User: The target is an HTH cro/C1-type domain-containing protein from Sphingobacterium: MKSQISTKDLRHLRSKLPHGSIKKIAEDLSLDQSTISKVLSGDFFNEAVIDAAIRIVEERNSKIENWKNRMSNL

The starting nanobody is: QVQLAESGGGLVQPGGSLRLSCSASGGSFSINMAGWYRQAPGKQRELVASIIGKKRIYTNYADSVKGRFTISRDNVEKRVYLEMNNLKPEDTAVYYCNAYIGDVDYWGQGTQVTVSS

Co-folded model of the target and the binder:
């Protein structure tokens, strides 16, 4: 059964990553950047890499929402 | 030319154990990304277990095998292993070794695992 994250989902995730995210994930996990790139391209599945990428996007989105809320209360 | 070869498959009763081995040959290299996949008749190939990393090791398992299967790797001998315990009939499939060496992925020919009473 194909219950893996689709290539389309990974392409969407990659499009949301800030510049330098592949290098940051590689440093954080002590993996090669090529390994991170292959996972995010759908060439090889690894949950730890995908989770790290999602956390970067979530953290950025949370920061932006916090900033918007604070600005609206000025 | 890098080649992968699986071994250790066979016929086993439910509850039994098998250890699959994948040997990589054909040069001087390290295996940094490897996995085991399986394909039952009429079904798509599915990931069973994967392992990545050099100093830090990250593993993943399909939900259906968590707690029963263990992937490991020996970069000195250039082998990848799948220890399968408490085997069930639904584990019956051809098991394939996959490894990335450099930027190229390699696949073994597959080894049959049959779990039947």
């Amino acid at each position: 059964m194909k219950s893996q994250i689709s290539t389309k989902d990974l392409r969407h995730l990659r499009s949301k990553l800030p510049h330098g995210s592949i290098k940051k994930i590689a440093e954080d996990l002590s993996l090669d950047q090529s390994t991170i790139s292959k996972v995010l391209s759908g060439d090889f599945f690894n949950e730890a890499v995908i989770d790290a990428a999602i956390r970067i996007v979530e953290e950025r989105n949370s920061k932006i929402e916090n900033w918007k809320n604070r600005m609206s209360n000025l | 030319q890098v080649q992968l070869a699986e071994s250790g498959g066979g016929l086993v009763q439910p509850g039994g154990s098998l250890r699959l081995s994948c040997s990589a040959s054909g040069g001087s290299f390290s295996i940094n990304m490897a996995g085991w996949y399986r394909q039952a008749p009429g079904k798509q190939r599915e990931l069973v277990a994967s392992i990545i990393g050099k100093k830090r090791i990250y593993t993943n398992y399909a939900d259906s095998v968590k707690g029963r299967f263990t992937i490991s790797r020996d970069n000195v001998e250039k082998r990848v292993y799948l220890e399968m315990n408490n085997l069930k009939p639904e584990d019956t499939a051809v098991y394939y070794c996959n490894a990335y060496i450099g930027d190229v992925d390699y696949w073994g020919q597959g080894t049959q695992v049959t779990v039947s009473s």

Where do they meet?

Reply: With each chain numbered sequentially, the site centres on target Leu31 and Phe44, bordered by Asp32, Lys38 and Phe45 through Ala48. All three CDRs and some framework residues reach it. Every structure and outcome here is computed, with nothing measured in a lab.

User: Binder Gly35 grazes target Phe44, while Ile52 rests against target Leu31, Phe44 and Asn46. Is the Gly35→Ser, Ile52→Thr variant a poorer binder?

Reply: Yes, it is predicted to be poorer, so the start remains the working design. No reliable pose emerges. Threonine may cover the hydrophobic patch less well, but either mutation could be responsible.

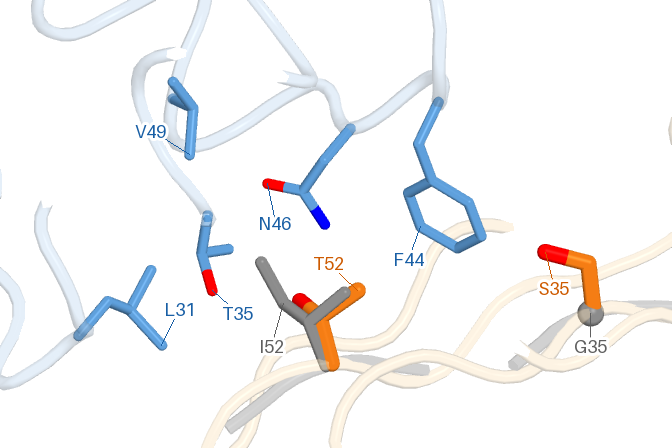
Ile52→Thr and Gly35→Ser are overlaid on the earlier pose, with old side chains gray, new ones orange and target residues, including Leu31, Phe44 and Asn46, blue. The close-ups each come from a single predicted structure, whose polar contacts are dashed; only those that persist from model to model count as bonds in the text.

User: Binder Ser50 touches target Phe44. Tyr100 touches target Lys38, Asp43 and Phe44, hydrogen-bonding to Asp43's backbone. What do Ser50→Thr and Tyr100→Trp do?

Reply: Predicted binding becomes stronger, and both join the working design. Thr50 keeps Phe44 and adds a hydrogen bond to target Phe45's backbone. Trp100 keeps tyrosine's packing without its hydrogen bond, and binder Arg56 leaves target Ser30. The new bond or the broader ring could explain the gain.

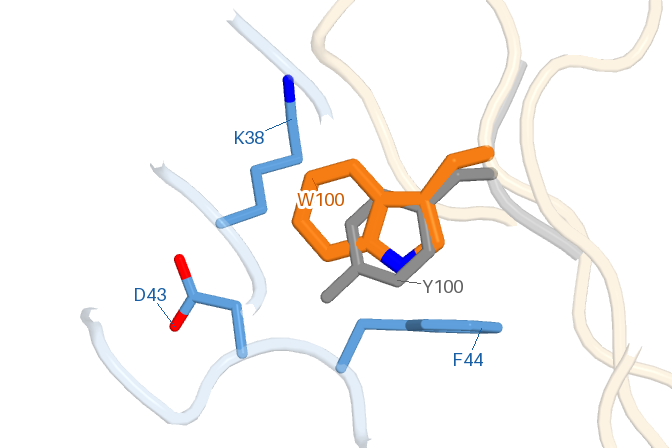
Tyr100→Trp is shown with target Lys38, Asp43 and Phe44.

User: Binder Ile52 still covers target Leu31 and Phe44, and Asp103 forms a salt bridge with target Lys38. Is binding lower or higher after Ile52→Arg and Asp103→Ala?

Reply: Much lower in the prediction, with no dependable pose, so both are dropped. Putting charge on a hydrophobic patch and removing a salt bridge are both plausible costs.

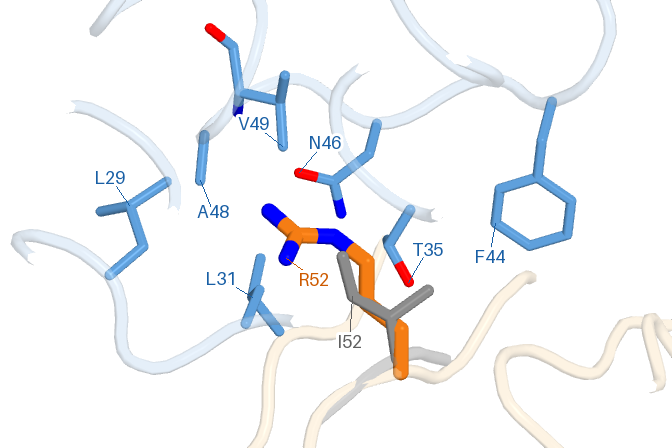
Ile52→Arg is overlaid on the earlier pose near target Leu31, Phe44 and Asn46.

User: Asn98 in CDR3 only brushes target Phe44. Is the Asn98→Tyr variant tighter or looser?

Reply: Tighter, as modelled, and it is kept. Tyr98 lies against Phe44, suggesting useful aromatic packing. Binder Trp100 trades target Asp43 and Phe44 for Ser34, and binder Asp105 replaces Asp103 in the salt bridge to Lys38.

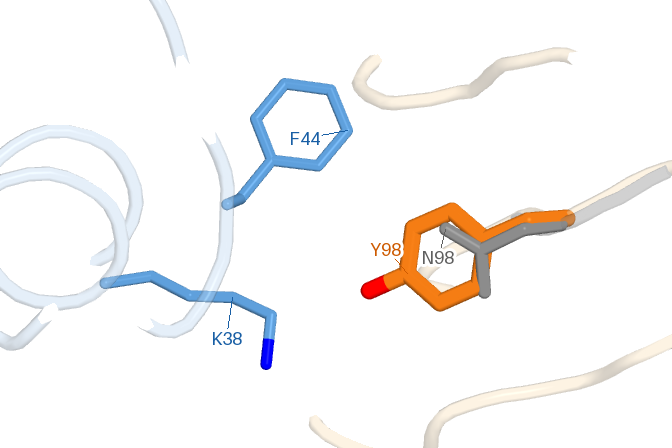
Asn98→Tyr is shown with target Lys38 and Phe44.

User: Gly53 in CDR2 skims target Leu31. Does Gly53→Pro raise, lower or preserve binding?

Reply: It lowers predicted binding sharply and leaves no convincing pose, so glycine stays. Proline's constrained backbone may be incompatible with this loop's shape.

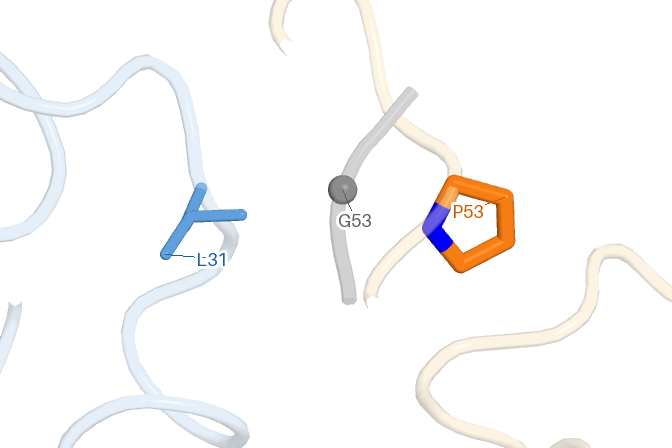
Gly53→Pro is shown beside target Leu31.

User: Binder Asp105 now pairs with target Lys38. Is the Asp105→Trp variant a stronger binder?

Reply: No, it is predicted to be far weaker and is discarded. Its placement is uncertain, but a bulky, neutral ring cannot form the salt bridge, which probably matters.

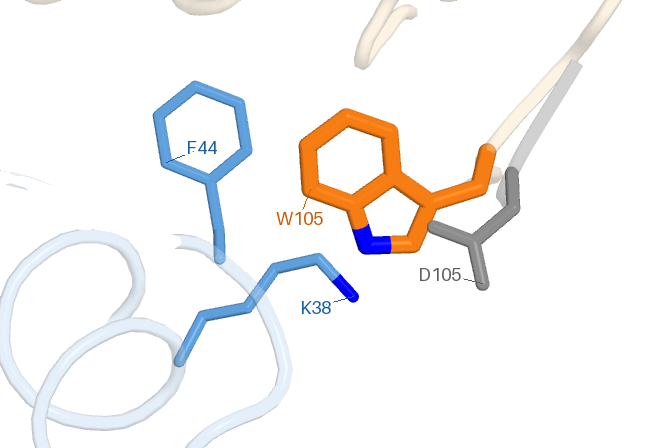
Asp105→Trp is overlaid on the earlier pose near target Lys38 and Phe44.

User: Binder Tyr98 leans on target Phe44. Is the Tyr98→Lys variant poorer than the working design?

Reply: Yes, computed binding is poorer, so tyrosine stays. Lys98 touches Phe44 and hydrogen-bonds to target Asp43's backbone, but binder Thr50 and Ile52 lose Phe44. The ring may support that surrounding packing better, and a positive charge near target Lys38 may be unwelcome.

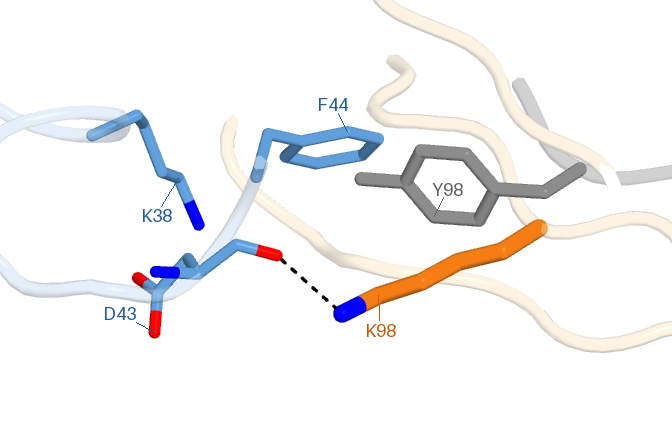
Tyr98→Lys is shown with target Lys38, Asp43 and Phe44.

User: Ile51 in CDR2 hardly reaches target Phe44. What consequence does Ile51→Phe have?

Reply: Predicted binding becomes much stronger, and Phe51 enters the working design. It still makes little contact itself, but binder Ile52 gains target Thr35, and Tyr58's backbone hydrogen-bonds to target Asn46. The larger side chain may act indirectly by settling CDR2.

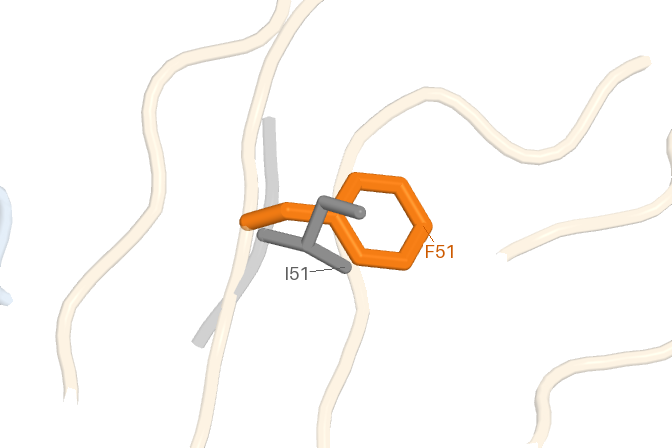
Ile51→Phe is shown with no target residue close enough to draw.

User: Lys55 in CDR2 has no lasting target contact. Is binding lower or higher after Lys55→Gly?

Reply: Neither, it is predicted to be essentially the same, and lysine stays. Glycine makes no lasting contact either, so this side chain seems dispensable.

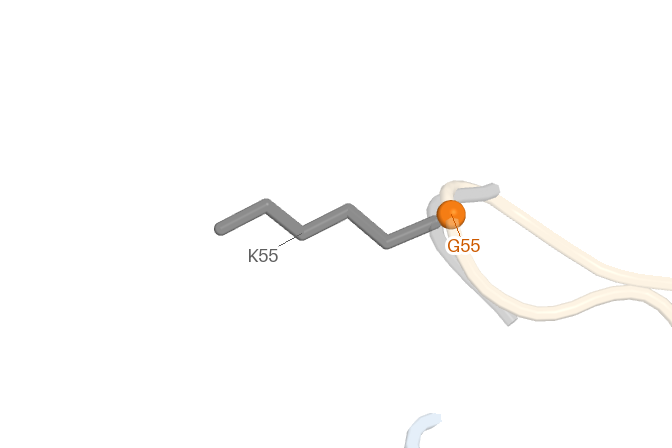
Lys55→Gly is shown with no target residue nearby.

User: Asn32 in CDR1 also lacks a consistent partner. Is the Asn32→Asp variant tighter or looser?

Reply: Neither, expected affinity roughly matches the working design, which is unchanged. The new aspartate finds no partner. Binder Lys54 loses its salt bridge to the target's Asp32, suggesting that this bridge contributes little.

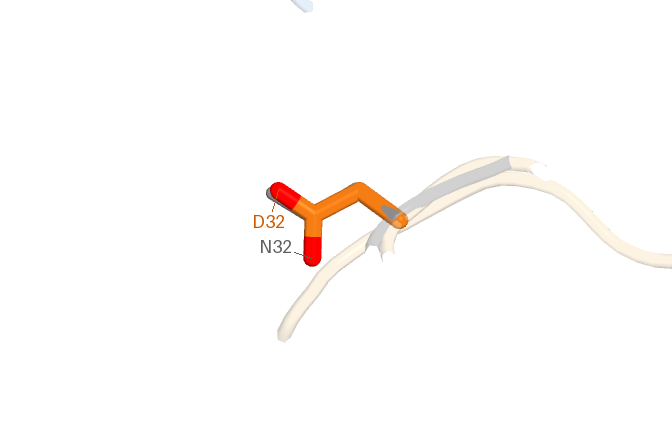
Binder Asn32→Asp is shown with no target residue nearby.

User: Binder Thr50 contacts target Phe44, and Gly53 grazes target Leu31. Do Thr50→Ser and Gly53→Leu together raise, lower or preserve binding?

Reply: They lower it greatly in the prediction, and neither is kept. Both positions retain those contacts, while binder Lys54 now lies against target Leu31 and Asp32. Leucine may distort the loop, though its effect cannot be separated from serine's.

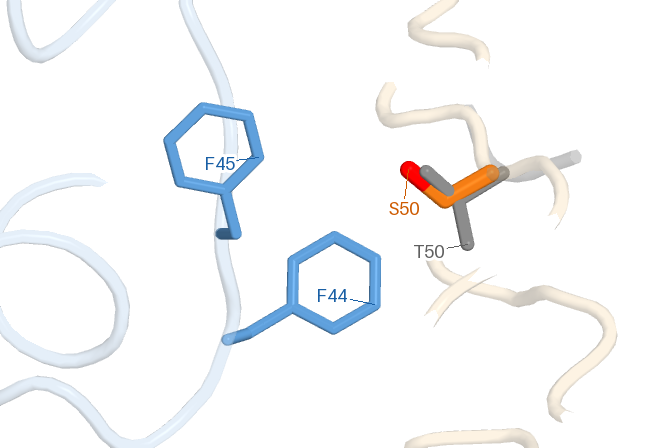
Thr50→Ser is shown with target Phe44 and Phe45.

User: Binder Asn32 and Lys55 both lack steady partners. Does combining Asn32→Asp and Lys55→Gly give a stronger binder?

Reply: No, it is predicted to bind about as well, and the pair is left out. Neither new residue engages the target, and binder Lys54 again loses its salt bridge without evident cost.

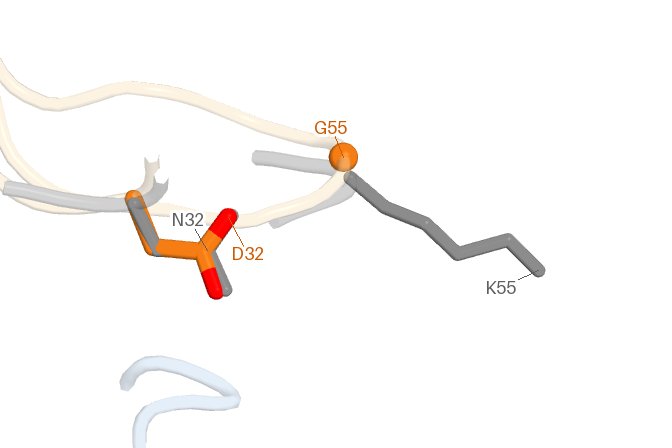
Asn32→Asp and Lys55→Gly are shown with no target residue nearby.

User: Tyr58 in CDR2 rests on target Leu29, Leu31 and Ala48, with hydrogen bonds to Leu29's backbone and to Asn46. Is the Tyr58→Phe variant poorer?

Reply: No, it is modelled as about equivalent, and tyrosine stays. Phenylalanine loses the bond to Leu29 but keeps the packing and its own backbone's bond to Asn46. The hydroxyl therefore appears to add little.

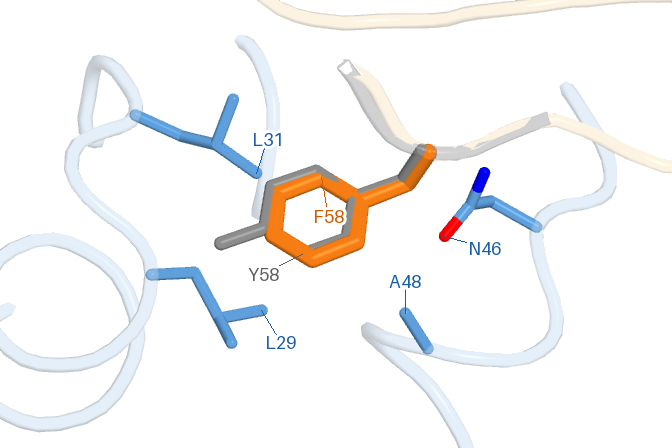
Tyr58→Phe is shown with target Leu29, Leu31, Asn46 and Ala48.

User: With binder Gly53 just reaching target Leu31, what does Gly53→Asp do?

Reply: Predicted binding becomes much weaker, so it is rejected. Asp53 has no stable contact. Binder Thr50 and Lys54 gain contacts, but Met33, Ile52 and Tyr58 lose their packing with target Lys38, Thr35 and Leu29, respectively. As with proline, the loop may miss glycine's small size or backbone freedom.

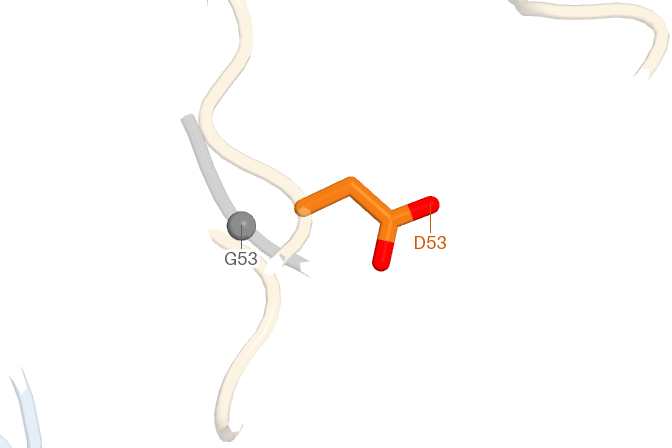
Gly53→Asp is shown with the earlier binder overlaid on the new pose and no target residue nearby.

User: Binder Phe51 scarcely meets target Phe44. Is binding lower or higher after Phe51→Val?

Reply: Far lower, as computed, so phenylalanine stays. Valine also scarcely meets the target, and binder Tyr58's backbone bond to target Asn46 disappears. That bond arrived with Phe51, supporting the idea that bulk here positions CDR2.

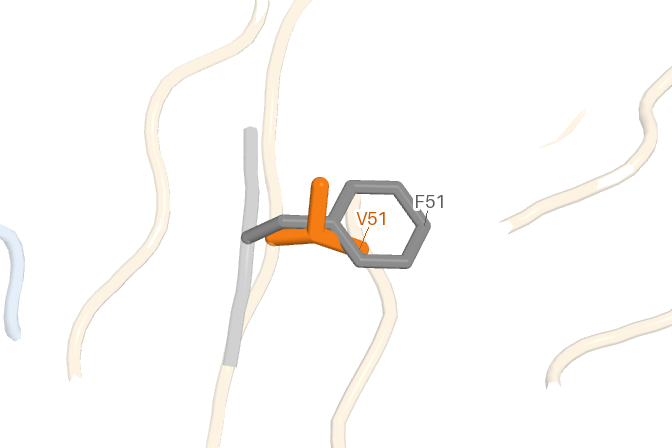
Phe51→Val is shown with no target residue nearby.

User: Trp100 in CDR3 lies against target Ser34 and Lys38. Is the Trp100→Phe variant tighter or looser?

Reply: Looser in the prediction, so tryptophan stays. Phe100 keeps Lys38 but loses Ser34, which hydrogen-bonds to binder Asp103 instead. The smaller ring probably covers less of this helix.

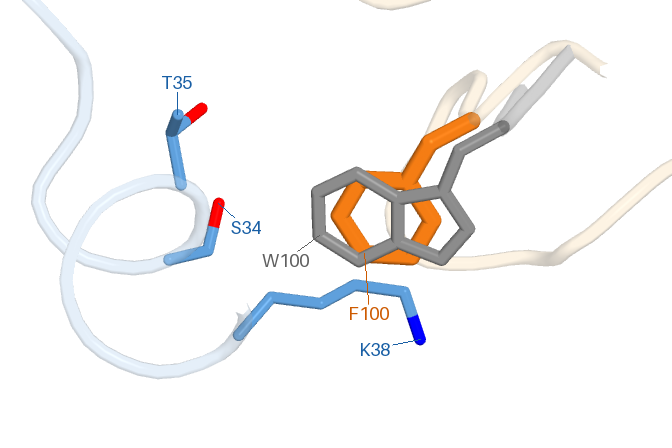
Trp100→Phe is shown with target Ser34, Thr35 and Lys38.

User: Binder Gly53 skims target Leu31, and Tyr98 sits against target Phe44. Is the Gly53→Ser, Tyr98→His variant stronger?

Reply: No, it is predicted to be much weaker and is set aside. Both contacts persist, but binder Lys54 moves against target Leu31 and Asp32, Trp100 trades target Ser34 for Asp43, and Asp105 loses its salt bridge. This fits the other Gly53 replacements, although histidine may share the blame.

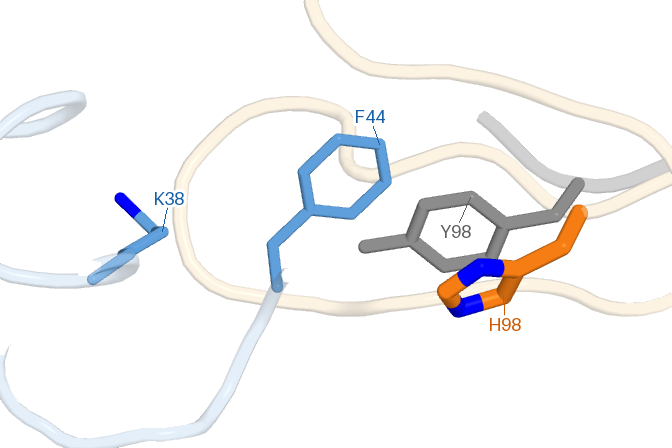
Tyr98→His is shown with target Lys38 and Phe44.

User: Which design comes out best?

Reply: The one carrying Ser50→Thr, Ile51→Phe, Asn98→Tyr and Tyr100→Trp. It is predicted to bind far better than the start, with a confidently modelled interface.

Its sequence is: QVQLAESGGGLVQPGGSLRLSCSASGGSFSINMAGWYRQAPGKQRELVATFIGKKRIYTNYADSVKGRFTISRDNVEKRVYLEMNNLKPEDTAVYYCYAWIGDVDYWGQGTQVTVSS

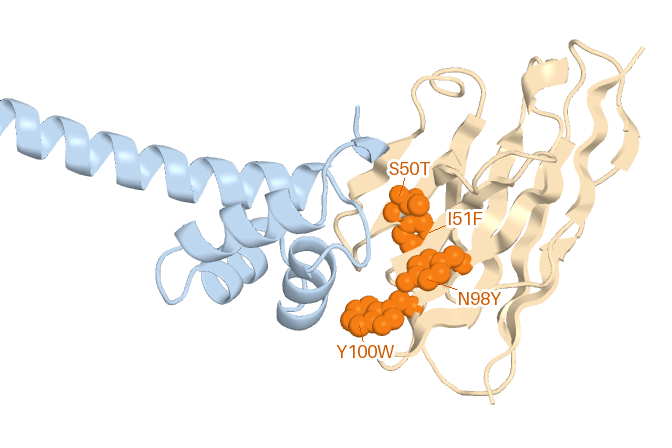
The final complex shows the target in pale blue and the binder in pale orange, with mutated side chains as orange spheres.

User: What does this target want from a binder?

Reply: The predictions favor hydrophobic and aromatic cover for target Leu31 and Phe44, supplied by binder Met33, Thr50, Ile52, Tyr98 and either tyrosine or phenylalanine at 58. At target Lys38, they favor the broad ring of binder Trp100 and the negative charge of Asp105. Framework Leu47 and Asn60 engage target Phe45 through Glu47, though their importance is untested.

Behind those contacts, the predictions favor a bulky Phe51 and a flexible Gly53, probably to shape CDR2, while binder positions 32 and 55 tolerate the changes tried. They argue against replacing Gly53, shrinking residue 51 or 100, and placing lysine at 98 or tryptophan at 105. Polar or charged residues at 52 also look unfavorable, although that evidence comes only from paired mutations.